Student: What surface does this nanobody cover on its target, a LysR family transcriptional regulator from a Theionarchaea archaeon?

The target sequence is: MKACCKIWLESYDGKFILGEGTAQLLHAIEEKGSLSEAARLREISYAHAWRKIREIEKNLGTKVVKRRRGGKSGGSSFLTGEGKALLEEYEQLKKSVEAALQV

The starting nanobody is: QVKLEESGGGLVQAGGSLRLSCAASERLFDKYAVAWFRQAPGAEREFVAVIKWGTGKTYYADSVKGRFTISRDNAKVTVYLQMNNLKREDTAVYFCAVNVQGGPSIYPGAYDYWGQGTQVTVSS

Here is the predicted structure of the unmutated complex.
Amino acid sequence: MKACCKIWLESYDGKFILGEGTAQLLHAIEEKGSLSEAARLREISYAHAWRKIREIEKNLGTKVVKRRRGGKSGGSSFLTGEGKALLEEYEQLKKSVEAALQV
Amino acid sequence: QVKLEESGGGLVQAGGSLRLSCAASERLFDKYAVAWFRQAPGAEREFVAVIKWGTGKTYYADSVKGRFTISRDNAKVTVYLQMNNLKREDTAVYFCAVNVQGGPSIYPGAYDYWGQGTQVTVSS
């Protein structure tokens, strides 16, 4: 038998910032260099993916995704430094909790 | 209790450089994260850079990436922020902070210990 959990980050005033679904989207953006390709990989619409990113940026107060100027398909996207740090913070927490749950 | 003392702030012309230091009063454990934040007048504190104490892995706000370098000296229990090519928008009070939970958080509320801050003023 193995214990499992769900983890997410919130702001101190209780607004949602990042959970597993959005973390997977951010990983896909970093891997593909494109929000549209990342959305396709995650099986969600481009509009939905962009809305999720905008909501966390609003709640966090900073940009998490940036566009590269001159991207070929017009869709070059990458994580900001803040986005990379946020994603690492989430992944480190997830690893720590998963390690604590092992029996 | 970890006490943090920042130093190295001052007045510098745009395009110039400064090196900030943050000395900790006692040992920092490998899992800790140490960050620099800054606060301009009338603004909230904003993330600048963070270093994982044990591994030395670093993350930077995009606004400073390529210009600022965070580093550490384990023996002196000190974290540094080398700031090059300074711009007027870099003018702020700079704070050093430690997150004992270890995440490289960009959120000030994640940090447990804070220094008093050091003023950096960039003139034209």
């Amino acid at each position: 038998m193995k214990a499992c959990c769900k983890i997410w980050l919130e702001s101190y005033d209780g607004k949602f910032i990042l959970g597993e679904g959005t973390a997977q989207l951010l990983h896909a953006i970093e891997e593909k260099g494109s929000l549209s390709e990342a959305a396709r990989l995650r099986e969600i619409s481009y509009a939905h993916a962009w809305r999720k990113i905008r909501e966390i940026e609003k709640n966090l107060g900073t940009k998490v995704v940036k566009r590269r100027r001159g991207g070929k398909s017009g869709g070059s996207s990458f994580l900001t430094g803040e986005g990379k740090a946020l994603l690492e913070e989430y992944e480190q927490l997830k690893k720590s909790v998963e390690a604590a749950l092992q029996v | 209790q970890v006490k943090l003392e920042e130093s190295g702030g001052g007045l510098v012309q745009a395009g110039g450089s400064l090196r900030l230091s943050c000395a900790a009063s006692e040992r920092l454990f490998d899992k800790y994260a140490v960050a620099w934040f800054r606060q301009a007048p009338g603004a909230e504190r904003e993330f600048v850079a963070v270093i994982k104490w044990g591994t030395g892995k670093t993350y930077y706000a995009d606004s400073v990436k390529g210009r600022f370098t965070i580093s550490r000296d384990n023996a002196k229990v000190t974290v540094y922020l080398q700031m090059n090519n300074l711009k007027r928008e870099d003018t702020a009070v700079y704070f050093c902070a430690v997150n004992v939970q270890g995440g490289p958080s960009i959120y000030p509320g994640a940090y447990d210990y804070w220094g008093q801050g050091t003023q950096v003023t960039v003139s034209s």

Tutor: Mostly a helix carrying target Glu82, Lys84, Ala85, Glu88, Glu89 and Gln92, plus nearby Leu60 and Tyr12. The binder's CDR2 and CDR3 loops meet this surface, while its framework Asp62 forms a salt bridge with target Lys66. Numbering runs sequentially along each chain, without an antibody scheme. All structures and binding effects here are computed, not measured.

Student: What does Y59I/Y107F/G109N do? Binder Tyr59 lies against target Lys84, Ala85 and Glu88, Tyr107 touches target Ser11, and Gly109's backbone hydrogen-bonds to target Tyr12.

Tutor: This variant scores below the start, which remains the parent sequence. No reliable binding arrangement emerges, so contacts cannot explain the drop.

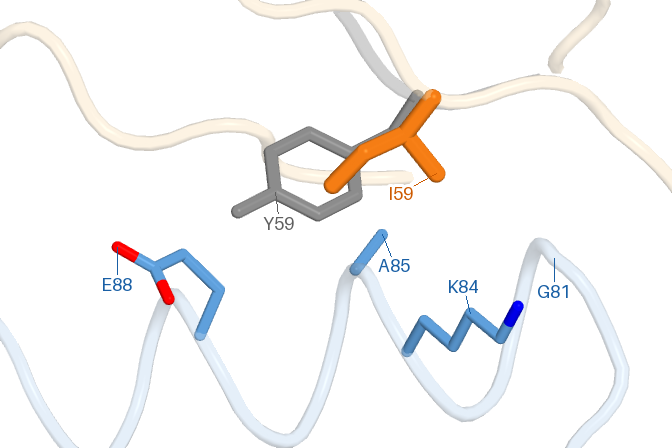
Y59I beside target Lys84, Ala85 and Glu88, with the old side chain gray, the new one orange and target residues blue. In every panel, a dashed line is a polar contact in that particular model; the text follows the consensus of the predictions, so the two can differ.

Student: And G103R/A110G? In CDR3, Gly103 grazes target Glu89 and Gln92, and Ala110's backbone hydrogen-bonds to target Tyr12.

Tutor: It scores above the start and becomes the parent sequence. Arg103 rests against target Glu89 and Leu93, although binder Gly110 and Lys52 lose their hydrogen bonds to the target. A long, positive side chain plausibly suits this acidic and hydrophobic patch, but neither swap is tested alone.

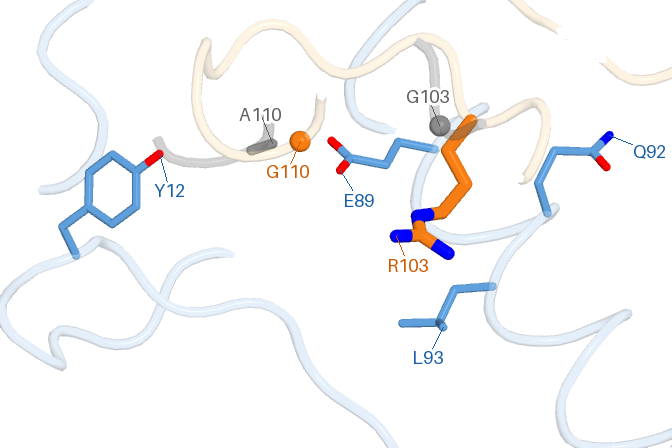
G103R/A110G with target Tyr12, Glu89, Gln92 and Leu93.

Student: What about P104I/G109S? Pro104 sits against target Glu88 and Glu89, while Gly109 now has no consistent partner.

Tutor: It scores about level with the parent sequence, which stays. Ile104 touches target Ala85 and Glu88, its backbone hydrogen-bonds to target Gln92, and Ser109 bonds to target Tyr12. Binder Arg103 loses its packing against target Glu89, perhaps offsetting those gains.

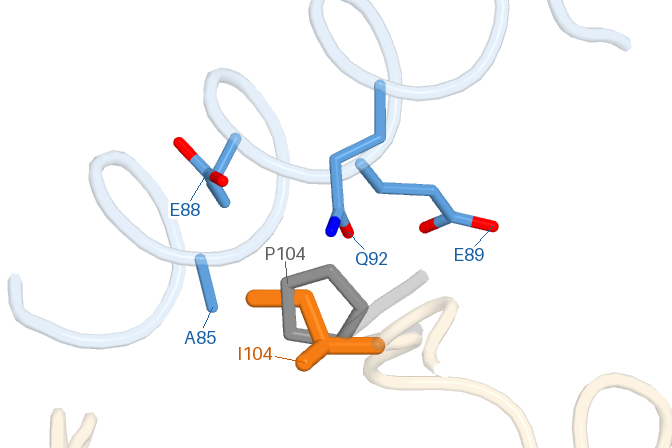
P104I with target Ala85, Glu88, Glu89 and Gln92.

Student: How does K52Y/I106F/P108W fare? Lys52 skims target Glu88 and Gln92, Ile106 nestles against target Leu60 and Glu82, and Pro108 makes no lasting contact.

Tutor: It scores far below the parent sequence and cannot be placed reliably. Three bulky aromatics may crowd the interface or distort the loops.

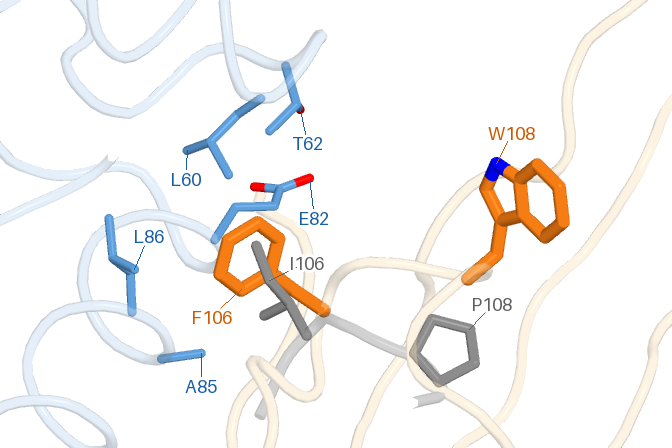
I106F/P108W near target Leu60, Glu82 and Ala85.

Student: And Y59V/S105K? Tyr59 lies along the target helix, and Ser105 touches and hydrogen-bonds to target Glu89.

Tutor: This scores far below the parent sequence, with no dependable model of the complex. Valine may be too short to cover the helix as tyrosine does, though the lysine could also be responsible.

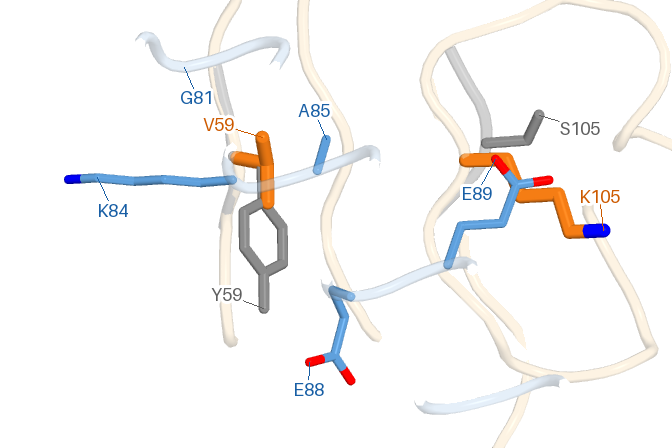
Y59V/S105K laid onto the parent's pose, near target Lys84, Glu88 and Glu89.

Student: What happens with P104S/P108G? Of these prolines, only Pro104 steadily touches the target, at Glu88 and Glu89.

Tutor: The variant scores far below the parent sequence, and its placement is uncertain. Proline restricts backbone motion, so removing both may leave CDR3 too flexible.

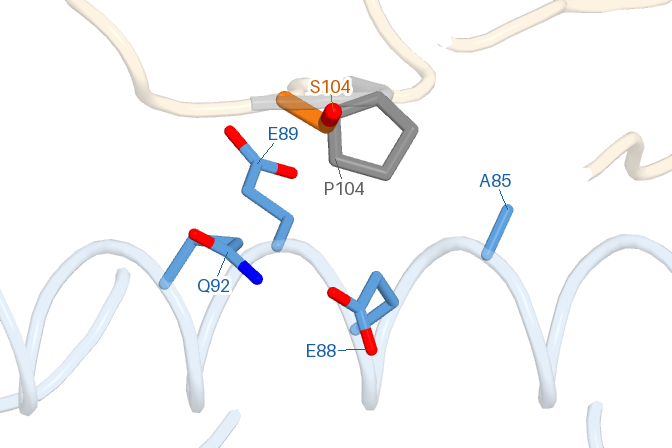
P104S laid onto the parent's pose, near target Glu88 and Glu89.

Student: And K31T/Y107L? Lys31 in CDR1 has no regular partner, and Tyr107 now leans on target Leu60.

Tutor: It scores far above the parent sequence, and both swaps carry forward. Leu107 touches target Ser11 and Leu60, while binder Lys52 and the Gly102 backbone gain hydrogen bonds to target Gln92. The smaller hydrophobic side chain may let the loop settle better, though Thr31, without steady contact, could help indirectly.

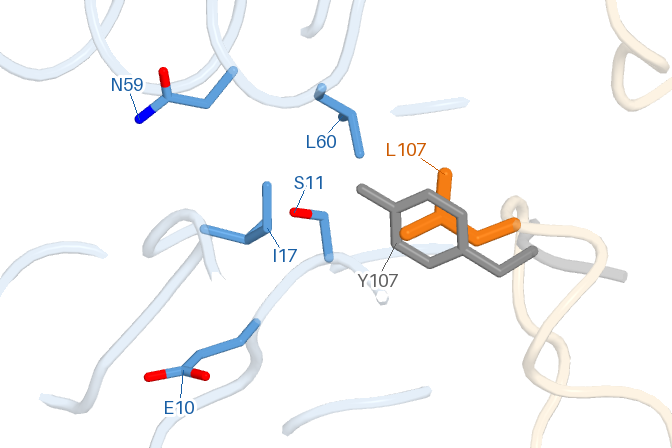
Y107L near target Ser11, Ile17 and Leu60.

Student: What of Y32S/G109Q? Tyr32 in CDR1 makes no stable contact, and Gly109's backbone again bonds to target Tyr12.

Tutor: The pair scores below the parent sequence. Gln109 keeps that bond and adds packing against target Tyr12, while Ser32 has no steady partner. These contacts do not explain the decline.

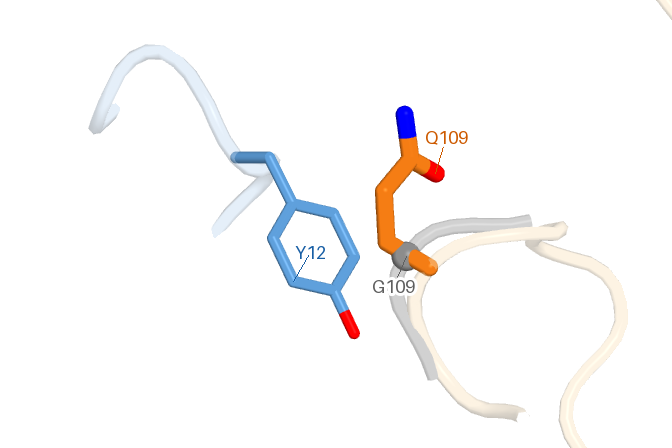
G109Q beside target Tyr12.

Student: And A33V/Q101N/G109Q? Ala33 lacks a regular contact, Gln101 brushes target Gln92, and Gly109 has that same backbone bond.

Tutor: This scores above the parent sequence and replaces it. Gln109 rests on target Tyr12 without the bond, while contacts at binder 33 and 101 are unchanged. Binder Arg103 gains packing against target Gln92 and Leu93 but loses a salt bridge to target Glu89, and binder Gly102 and Ser105 lose hydrogen bonds. Since G109Q appears in both a decline and a gain, the accompanying swaps probably matter.

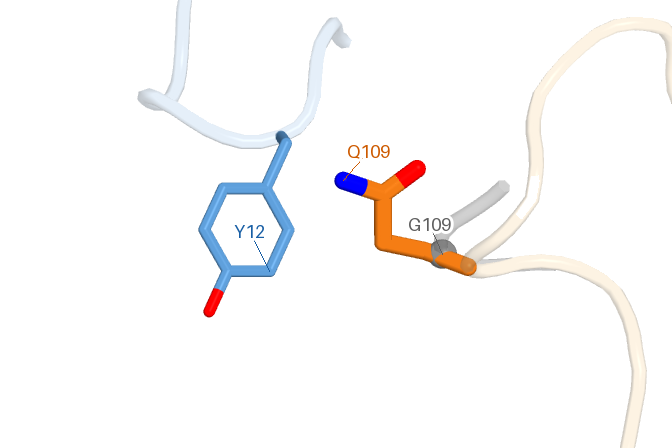
G109Q with target Tyr12.

Student: What does Y59N/R103L do? Tyr59 covers its helix patch and now hydrogen-bonds to target Glu88, while Arg103 spans target Glu89, Gln92 and Leu93.

Tutor: It scores far below the parent sequence, without a trustworthy arrangement. Both replacements are shorter and leucine is uncharged, so lost reach and charge are plausible causes.

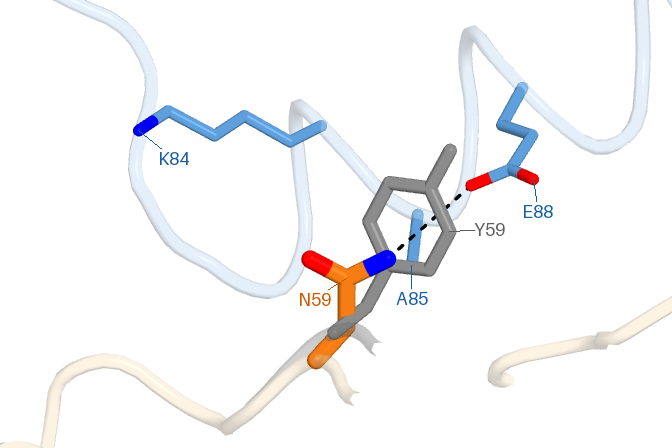
Y59N with target Lys84, Ala85 and Glu88.

Student: How about Y59F/S105A/I106L? Tyr59 bonds to target Glu88, Ser105 now only grazes target Glu89, and Ile106 meets target Leu60 and Glu82.

Tutor: Conservative as they look, these swaps together score far below the parent sequence and leave the placement unresolved. The two hydroxyls or isoleucine's branching may matter, but their effects cannot be separated.

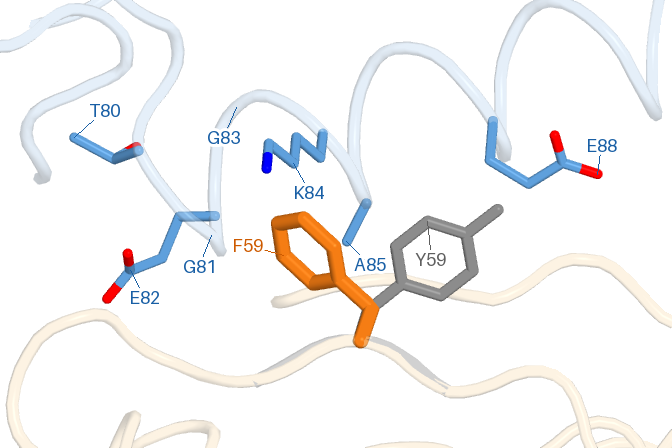
Y59F laid onto the parent's pose, near target Lys84, Ala85 and Glu88.

Student: And R103Q/P104Y? Arg103 reaches across target Glu89, Gln92 and Leu93, and Pro104 meets target Glu88 and Glu89.

Tutor: That scores far below the parent sequence. Tyr104 keeps proline's partners and adds target Gln92, but Gln103 only hydrogen-bonds to the backbone of target Glu89. Binder Lys52 also loses a salt bridge with target Glu88. Losing that bridge and arginine's packing may outweigh the ring's added contact.

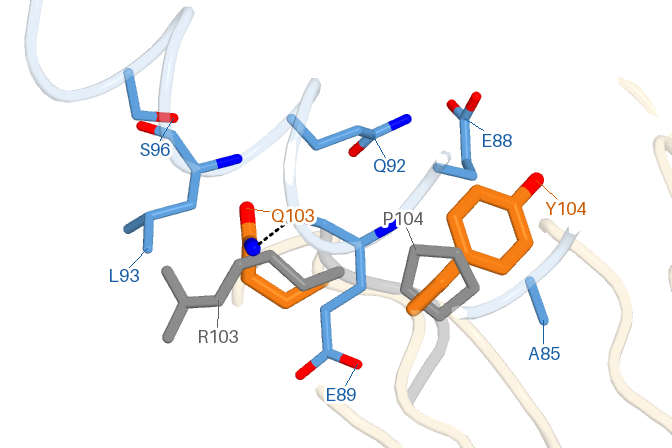
R103Q/P104Y near target Glu88, Glu89, Gln92 and Leu93.

Student: What about Y59A/N101Y/S105Y? Tyr59 covers target Lys84, Ala85 and Glu88, while Asn101 and Ser105 skim target Gln92 and Glu89, respectively.

Tutor: The variant scores far below the parent sequence, with no credible docking. It may leave a gap at binder 59 while crowding CDR3 with new rings.

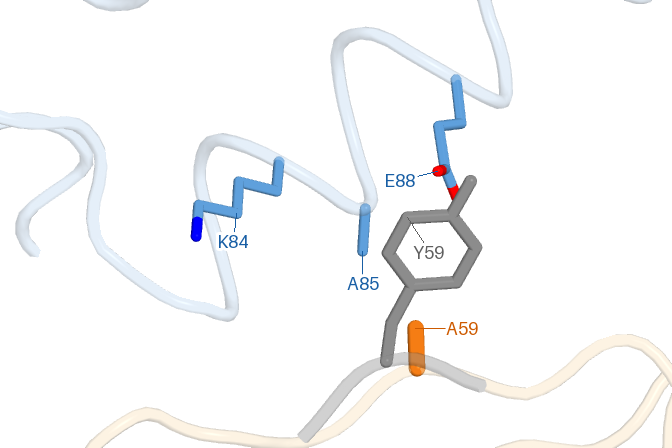
Y59A with target Lys84, Ala85 and Glu88.

Student: And R103K/S105K? Arg103 lies over target Glu89, Gln92 and Leu93, and Ser105 brushes that glutamate.

Tutor: It scores far below the parent sequence. Yet Lys103 keeps arginine's partners, and Lys105 forms a salt bridge with target Glu89. The contacts leave this unexplained, and an added charge pair evidently does not guarantee better predicted binding.

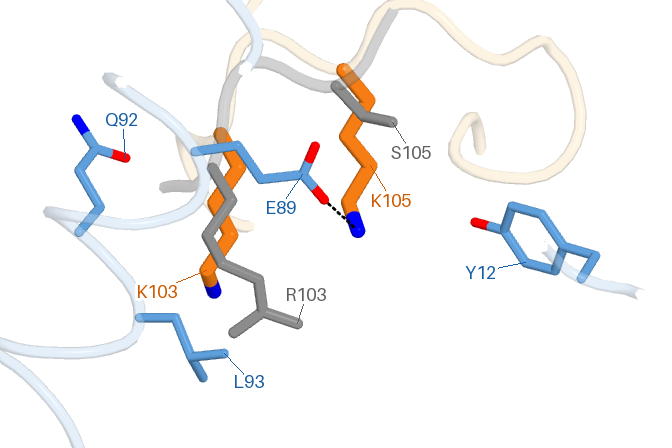
R103K/S105K near target Tyr12, Glu89, Gln92 and Leu93.

Student: How does R103H/P104R do? Both old residues touch target Glu89, with Arg103 extending to target Gln92 and Leu93, and Pro104 to target Glu88.

Tutor: This pair scores far below the parent sequence, and its position is unclear. Histidine's shorter reach and the loss of proline's rigidity could both contribute.

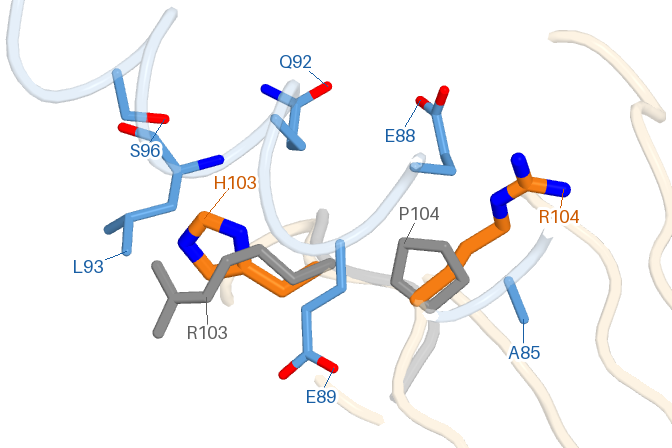
R103H/P104R laid onto the parent's pose, near target Glu88, Glu89 and Leu93.

Student: And Y59H/I106K/L107M? Tyr59 sits on the target helix, Ile106 touches target Leu60 and Glu82, and Leu107 shares that leucine.

Tutor: It scores far below the parent sequence, with no reliable complex to inspect. Putting a charge beside target Leu60 may be costly, as may replacing the tyrosine.

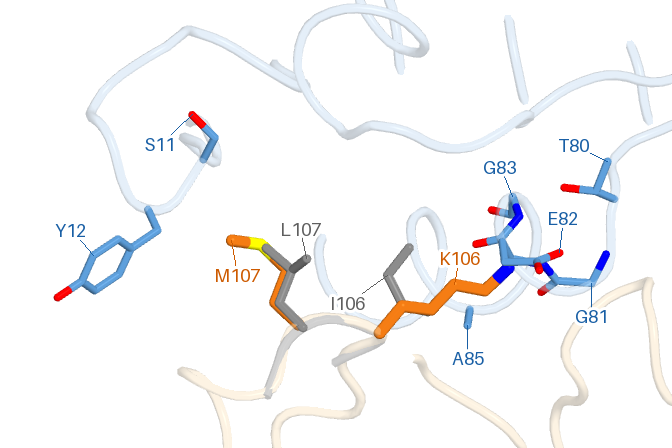
I106K/L107M laid onto the parent's pose, near target Ser11, Tyr12 and Glu82.

Student: Which design comes out best overall?

Tutor: The one carrying K31T/A33V/Q101N/G103R/Y107L/G109Q/A110G. It scores far above the start, and its interface is predicted with moderate confidence.

Its sequence is: QVKLEESGGGLVQAGGSLRLSCAASERLFDTYVVAWFRQAPGAEREFVAVIKWGTGKTYYADSVKGRFTISRDNAKVTVYLQMNNLKREDTAVYFCAVNVNGRPSILPQGYDYWGQGTQVTVSS

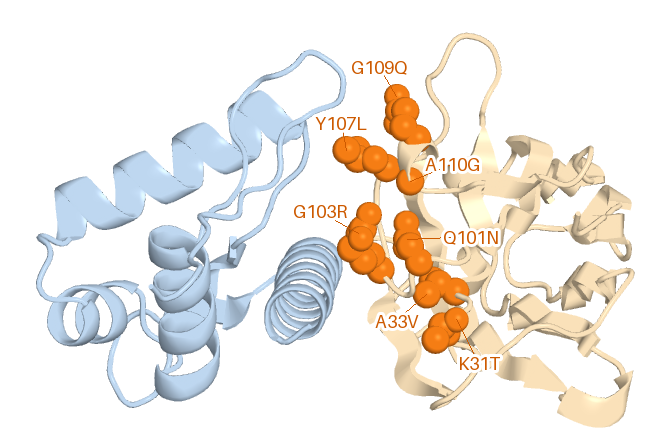
The final complex, with the target pale blue, the binder pale orange and side chains that differ from the start as orange spheres.

Student: So what does this target want from a binder?

Tutor: The predictions favor covering its acidic helix with tyrosine at binder 59, proline at 104 and arginine at 103, whose long side chain reaches target Leu93. Binder Lys52 pairs with target Glu88, and framework Asp62 with target Lys66. Beside the helix, they favor branched hydrophobic side chains, binder Ile106 and Leu107, against target Leu60. Binder Gln109 can rest on target Tyr12, though its own benefit is uncertain.

They argue against removing both prolines at binder 104 and 108, loading CDR3 with extra aromatics, or putting lysine at 105 or 106 simply because glutamates are near. Every variant replacing binder Tyr59, Arg103 or Ile106 scores below its parent sequence. Those swaps always come with others, so the case for keeping each residue rests on a recurring pattern rather than an isolated test.